Student: The target is a bacterial protein-tyrosine-phosphatase.

Target sequence: MTRILFVCLGNICRSPMAEYLCRKMAAEQGIPLLTASAGTSGWHDGEGMHCGTAEVLESAGIAGNGFVSRQVRRSDFEDYDYLLAMDADNLAELERLFGRHPQKIFLITDLLADAAYDHVPDPWYTGRFNQTRDILTACCRVLLARLAAGQPLRSPSGEAAAGP

Starting minibinder: GLSPEEEDELKKLAHRAIFGYDQFSFAINKAYEKRKNGLSNKEEDEKDEKKIKRLFKTFIIRLTLLILYIIFLASQ

Computed backbone of the complex, before any changes:
Amino acid sequence: MTRILFVCLGNICRSPMAEYLCRKMAAEQGIPLLTASAGTSGWHDGEGMHCGTAEVLESAGIAGNGFVSRQVRRSDFEDYDYLLAMDADNLAELERLFGRHPQKIFLITDLLADAAYDHVPDPWYTGRFNQTRDILTACCRVLLARLAAGQPLRSPSGEAAAGP
Amino acid sequence: GLSPEEEDELKKLAHRAIFGYDQFSFAINKAYEKRKNGLSNKEEDEKDEKKIKRLFKTFIIRLTLLILYIIFLASQ
């Protein structure tokens, strides 16, 4: 069973949304998947998710009660097959902690074709929780299609010149 | 100057207070929009009021903890 950690800054808006949306979508398609989320900061450890995220999930029939935010920990590298960042700052922090692993640790929006998005917008600043939902839903749709096809989430072909 | 540990704790307390205020403000705005658009009833208004009171109490507690920590730092 594939194990995915979604990572944003505070683990209150974007990554909890991704965790729960992807889990529901996987269950609807019968795809075995473990999802979790964490923040690059520990500032919100022990918090629940943002009310706006909870509303998005509730409108999709997803109960988010019981969610507790946490910071990324060193064991996450071993415990998850993929660590998916919401933006470049999240990715940079993951790479600082774990090194560069472009097939395991990458931007979730890299799943979308032709640079449709270069990050998941932070609704803390935009106020647009539905926009963030729509982007994450599109990312999760591609993610699940690749898992169902038995494919890796990130192709190694783009990194062929890096050497072993 | 603050030690790295003191600076981190101050940031944590500040972020938690700011988040508490944001949750409170978000809940008020959503309740207002529902009433303005005719999408609320007595049961929903009571539920919203209970949530808003809880969020306000949380924010006040967090703000108080932040202020107390600042006073502690100033006393050193």

All structures and effects on binding here are computed predictions, not measurements.

What does F19I do to the binder?

Tutor: It is predicted to diminish binding sharply. In the starting design, our baseline, F19 sits on the binder's first helix and nestles among the target's I12, H44, E47, H50 and W124. With isoleucine, the binder can't be placed reliably on the target. A shorter, branched side chain probably can't fill the space that suits a flat ring. F19 stays.

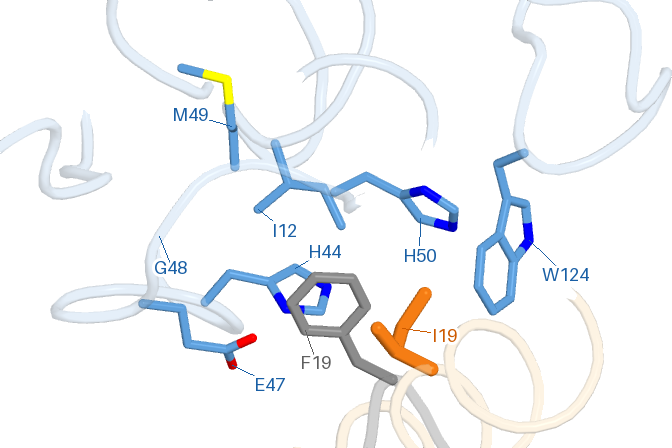
F19I beside target I12, H44, E47, H50 and W124, with the old side chain gray, the new one orange and target residues blue. Each close-up shows one of several predicted models, with close polar atoms joined by dashes; only those that persist from model to model count as bonds in the text.

Student: What about Q23N, a turn further along?

Tutor: Predicted binding is essentially unchanged. Q23 lies against target H50 and C51 and hydrogen-bonds to the C51 backbone, whereas the shorter asparagine makes no lasting contact. Binder F26 also leaves target H50, but binder D8 and K11 pick up target W43, which may offset the losses. The baseline stands.

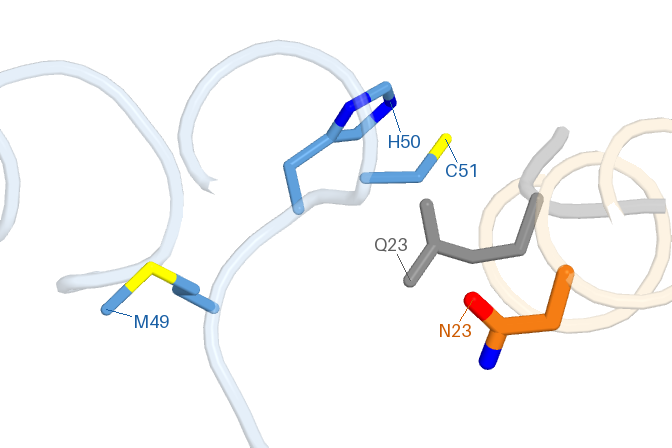
Q23N with target M49, H50 and C51.

Student: And Q23S at the same position?

Tutor: That is expected to enhance affinity. Serine also gives up the glutamine's contacts, and binder F26 loses target H50 and G52. Elsewhere, binder D8 hydrogen-bonds to target W43, binder K11 leans on that ring, and binder H15 reaches target W124. Perhaps the small side chain lets the helix settle differently. Q23S enters the baseline.

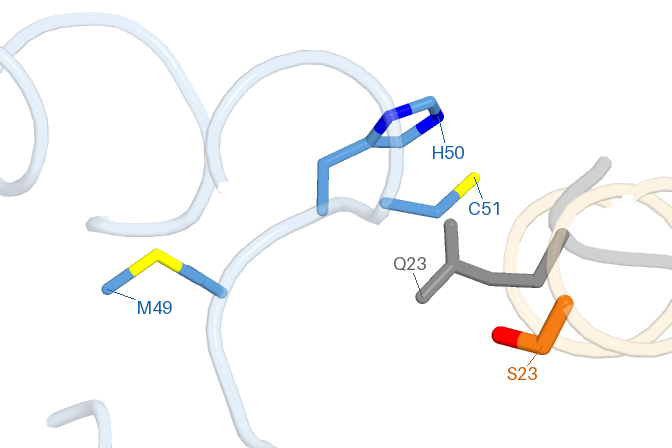
Q23S with target M49, H50 and C51.

Student: How does G20W/F26H fare on top of that?

Tutor: This design is superior by the score. Glycine 20 has no stable contact, while tryptophan rests against target E47 and hydrogen-bonds to it. Histidine 26 keeps the phenylalanine's packing with target C51 and E55 and adds a hydrogen bond to E55. Meanwhile, binder F19 trades target H50 for G48, and binder R62 loses its salt bridge to target E47.

Both new rings can offer an NH group to a carboxylate, which plausibly suits these glutamates. Because the mutations come together, neither can take the credit alone. Both are carried forward.

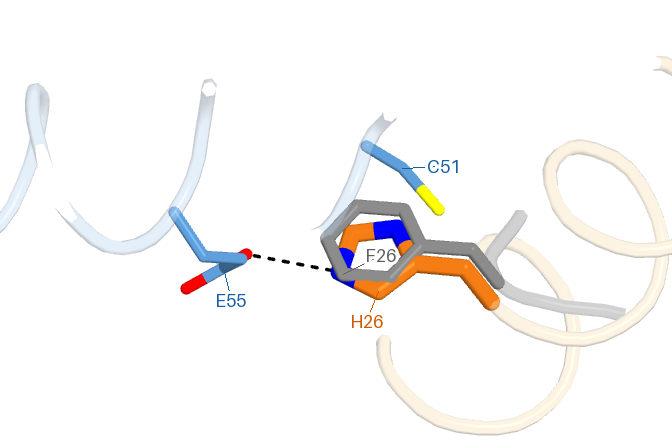
F26H with target C51 and E55.

Student: What if S23Q now puts the glutamine back?

Tutor: The reversal is predicted to boost binding. Serine only grazes target C51, whereas glutamine hydrogen-bonds to the backbone of target M49 and C51 and packs against H50 and C51. Binder F19 also regains target H50. Serine is favored before G20W/F26H and glutamine afterward, so the preference here appears to depend on the neighbors. The baseline now has W20, Q23 and H26.

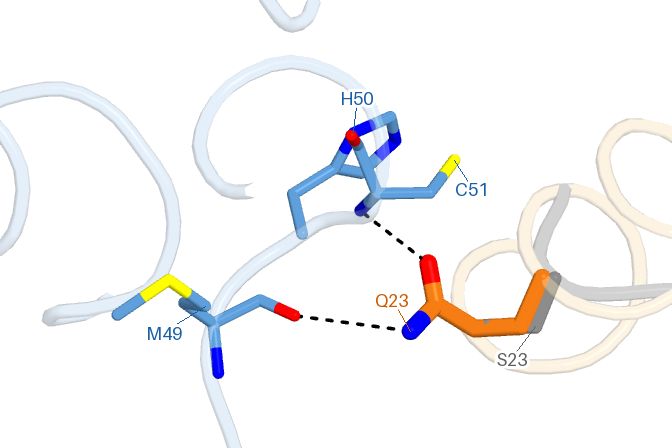
S23Q with target M49, H50 and C51.

Student: What happens with H15F?

Tutor: It is expected to reduce affinity. Either ring at this first-helix position touches target W43 and W124, so the contacts don't explain the drop. Histidine's smaller size or polarity may matter, and we keep it.

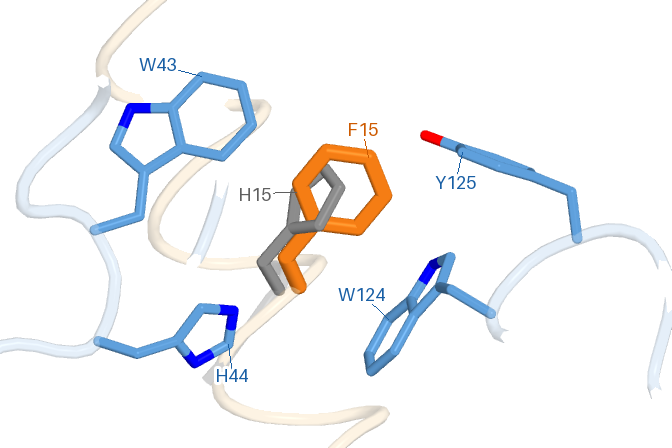
H15F with target W43, H44, W124 and Y125.

Student: How about K30H?

Tutor: That design is far inferior by the score. K30, further along the first helix, forms salt bridges with E55 and E58 on a target helix. Histidine, shorter and mostly uncharged, merely rests against E55. Binder D22 and H26 gain some packing, but other contacts go, including the hydrogen bond from binder D8 to target W43. The acidic patch seems to need a long, positive side chain, so K30 remains.

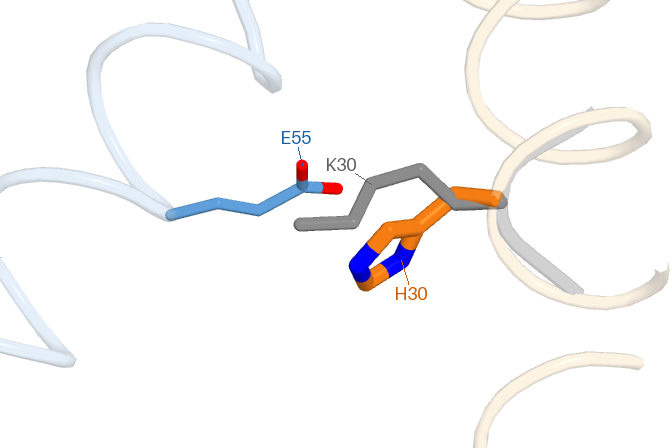
K30H with target E55, the old binder laid onto the new pose.

Student: What does lysine do at position 15, in H15K?

Tutor: It is predicted to diminish binding. Lysine still lies against target W43 and W124 and even adds a hydrogen bond to target Y125, while binder Q23 loses its packing with target H50. An extra hydrogen bond doesn't guarantee a gain. Taken with H15F, this suggests a preference for a compact polar ring, and the baseline retains H15.

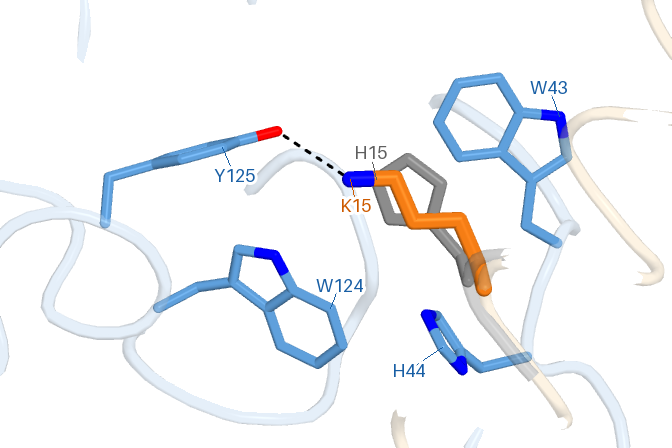
H15K with target W43, H44, W124 and Y125.

Student: And the pair Q23M/R62K?

Tutor: It is about level with the baseline by the score. Methionine preserves the packing with target H50 and C51 but can't make glutamine's hydrogen bonds to the backbone. On the binder's second helix, residue 62 only brushes target E47, whether arginine or lysine. Packing may make up for the lost bonds, though the two mutations' effects can't be separated. Neither is adopted.

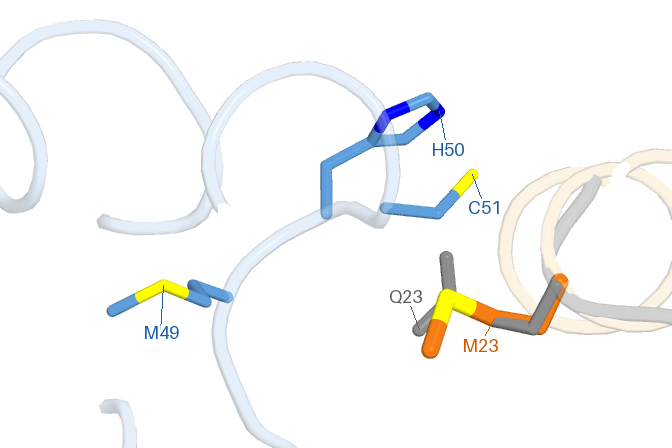
Q23M with target M49, H50 and C51.

Student: What comes of F19M?

Tutor: Affinity is expected to fall steeply. In this baseline, F19 is surrounded by target I12, H44, E47, G48, M49, H50 and W124. With methionine, no dependable bound arrangement emerges. As with isoleucine, being hydrophobic seems insufficient, and a flexible chain probably can't replace the broad, rigid ring. We stay with F19.

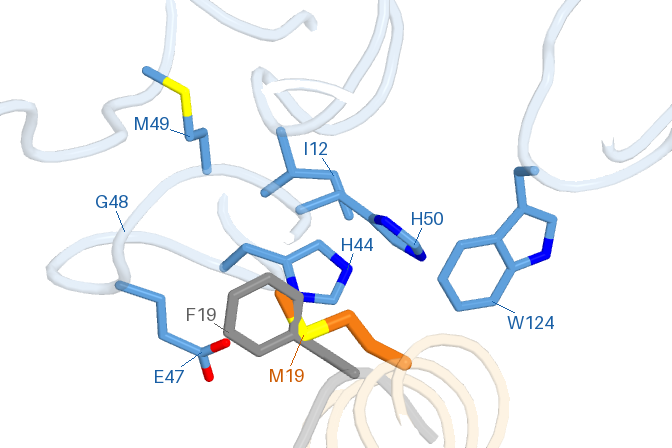
F19M with target I12, H44, E47, G48, M49, H50 and W124.

Student: How does R16K compare with the baseline?

Tutor: It is inferior by the score. From the first helix, R16 hydrogen-bonds to the backbone of target W43 and D45, lies along H44 and E47, and forms a salt bridge with E47. Lysine keeps only the salt bridge and the bond to W43. Binder D8 also loses its bond to target W43, and binder F19 its contact with target G48. Arginine's broad guanidinium group probably spans this loop in a way that a single amine can't, so R16 is kept.

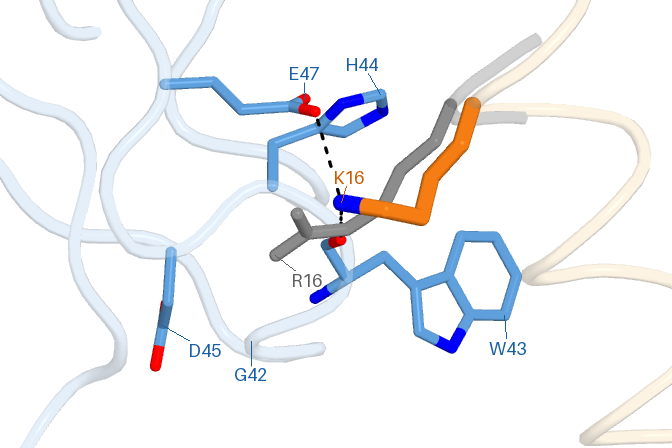
R16K with target G42, W43, H44, D45 and E47.

Student: What about T64I, on the second helix?

Tutor: Expected affinity stays about the same. Neither threonine nor isoleucine makes sustained contact with the target, which fits a position outside the interface. The mutation isn't carried forward.

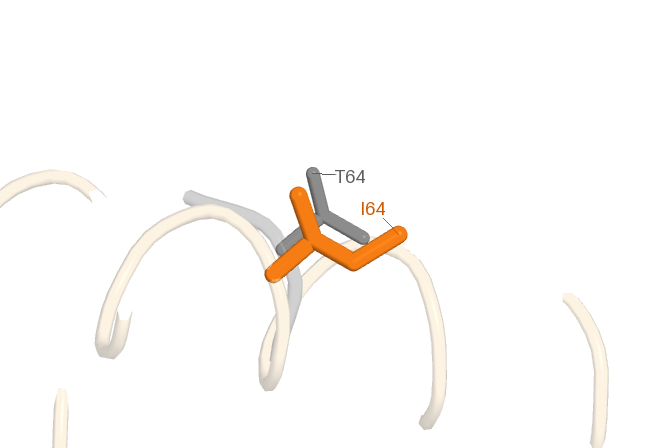
T64I, with no target residue close enough to be drawn.

Student: Back on the first helix, what does K12L do?

Tutor: It is predicted to diminish binding greatly. Both lysine and leucine rest against target W43. Elsewhere, binder R16 loses its packing with target H44, and binder R62 regains a salt bridge to target E47. These shifts don't readily account for so large a drop. K12 stays in place.

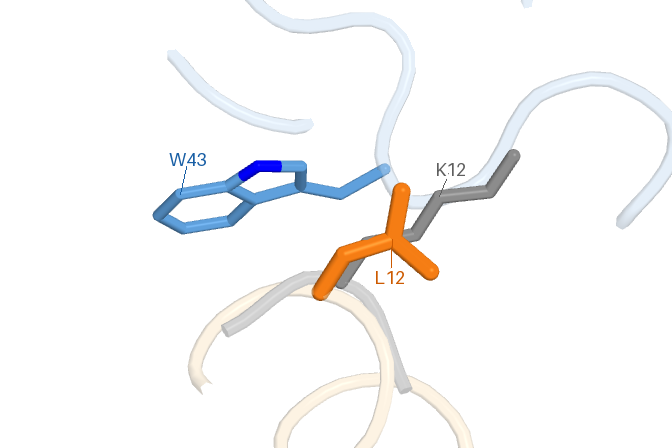
K12L with target W43.

Student: And R16Y/Q23G?

Tutor: The pair is expected to reduce affinity severely. The design has no trustworthy placement on the target, so its contacts can't be described. Tyrosine lacks the charge that R16 offers target E47, while glycine has no side chain to reach target M49 and C51 and tends to loosen helices. Either mutation or both could be responsible, and the baseline is unchanged.

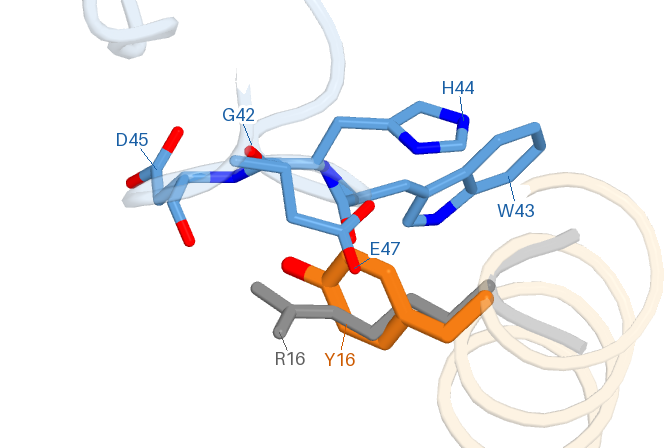
R16Y with target G42, W43, H44, D45 and E47, the variant laid onto the earlier design's pose.

Student: What is the effect of F19H?

Tutor: By the score, it is far inferior. Histidine keeps contact with target I12, H44 and H50 and hydrogen-bonds to the G48 backbone, but loses the packing with E47, G48, M49 and W124. Binder R16 shifts its packing from target H44 to W43, and binder Q23 slips off target H50. Alongside isoleucine and methionine, this suggests that the site wants a ring with phenylalanine's size and nonpolar character. F19 is retained.

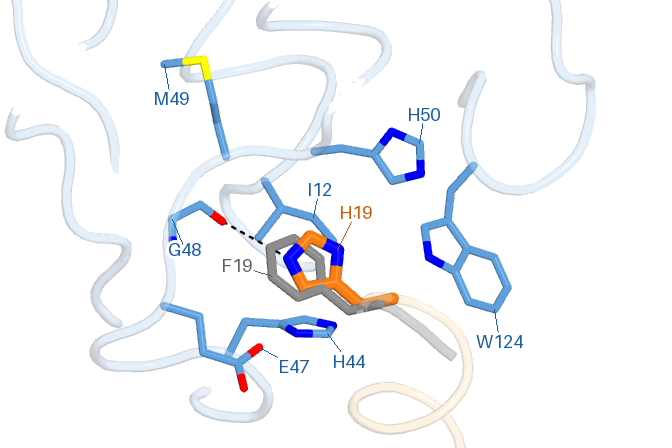
F19H with target I12, H44, E47, G48, M49, H50 and W124.

Student: How does D8Q/I18L turn out?

Tutor: It is predicted to diminish binding. Near the start of the first helix, D8 touches target W43 and hydrogen-bonds to it, whereas glutamine hardly makes contact. Leucine 18 meets target W124 just as isoleucine does, and binder R16 loses its packing with target H44. The missing hydrogen bond is a plausible cause, but the altered shape at 18 could contribute. Neither mutation is kept.

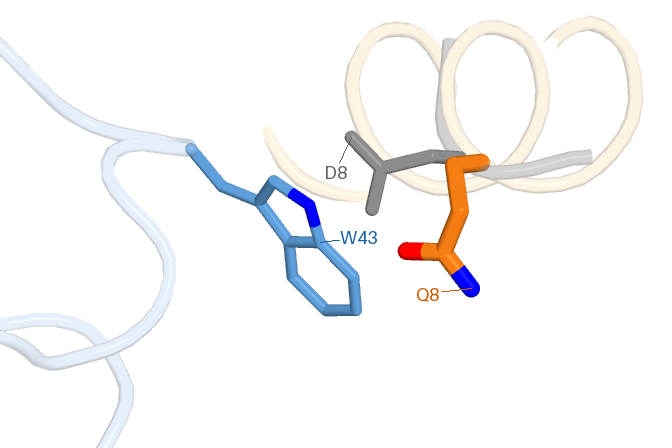
D8Q with target W43.

Student: Which design is best overall?

Tutor: The starting sequence with G20W/F26H, position 23 having gone to serine and back to glutamine. It is far superior to the start by the score, and its interface is predicted with confidence.

Final sequence: GLSPEEEDELKKLAHRAIFWYDQFSHAINKAYEKRKNGLSNKEEDEKDEKKIKRLFKTFIIRLTLLILYIIFLASQ

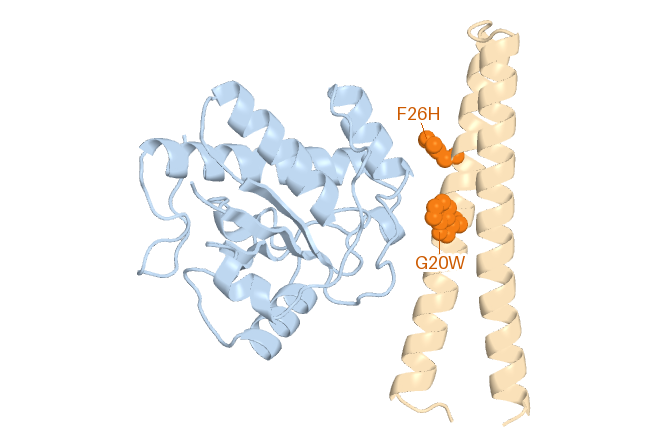
The whole final complex, with the target pale blue, the binder pale orange and the side chains changed by G20W/F26H as orange spheres.

Student: So what does this target want from a binder?

Tutor: The predictions favor a helix that sets F19 among target I12, W124 and the loop from H44 to H50. Beside it, they favor R16 to bond with the target's loop backbone and E47, and the long, positive K30 to pair with target E55 and E58. Binder W20 and H26 are favored as a pair, offering rings that hydrogen-bond to target E47 and E55. Around target W43 and W124, the preferred binder residues are K12, the polar ring of H15, and D8 together with I18. Binder position 23 is more tolerant and depends on context, with glutamine preferred to serine once W20 and H26 are present.

The predictions argue most strongly against an aliphatic or smaller polar side chain at binder position 19, against K12L or K30H, and against R16Y/Q23G. They also disfavor lysine at 16, phenylalanine or lysine at 15, and D8Q/I18L, so keeping a residue's charge or general character is often not enough to preserve predicted binding.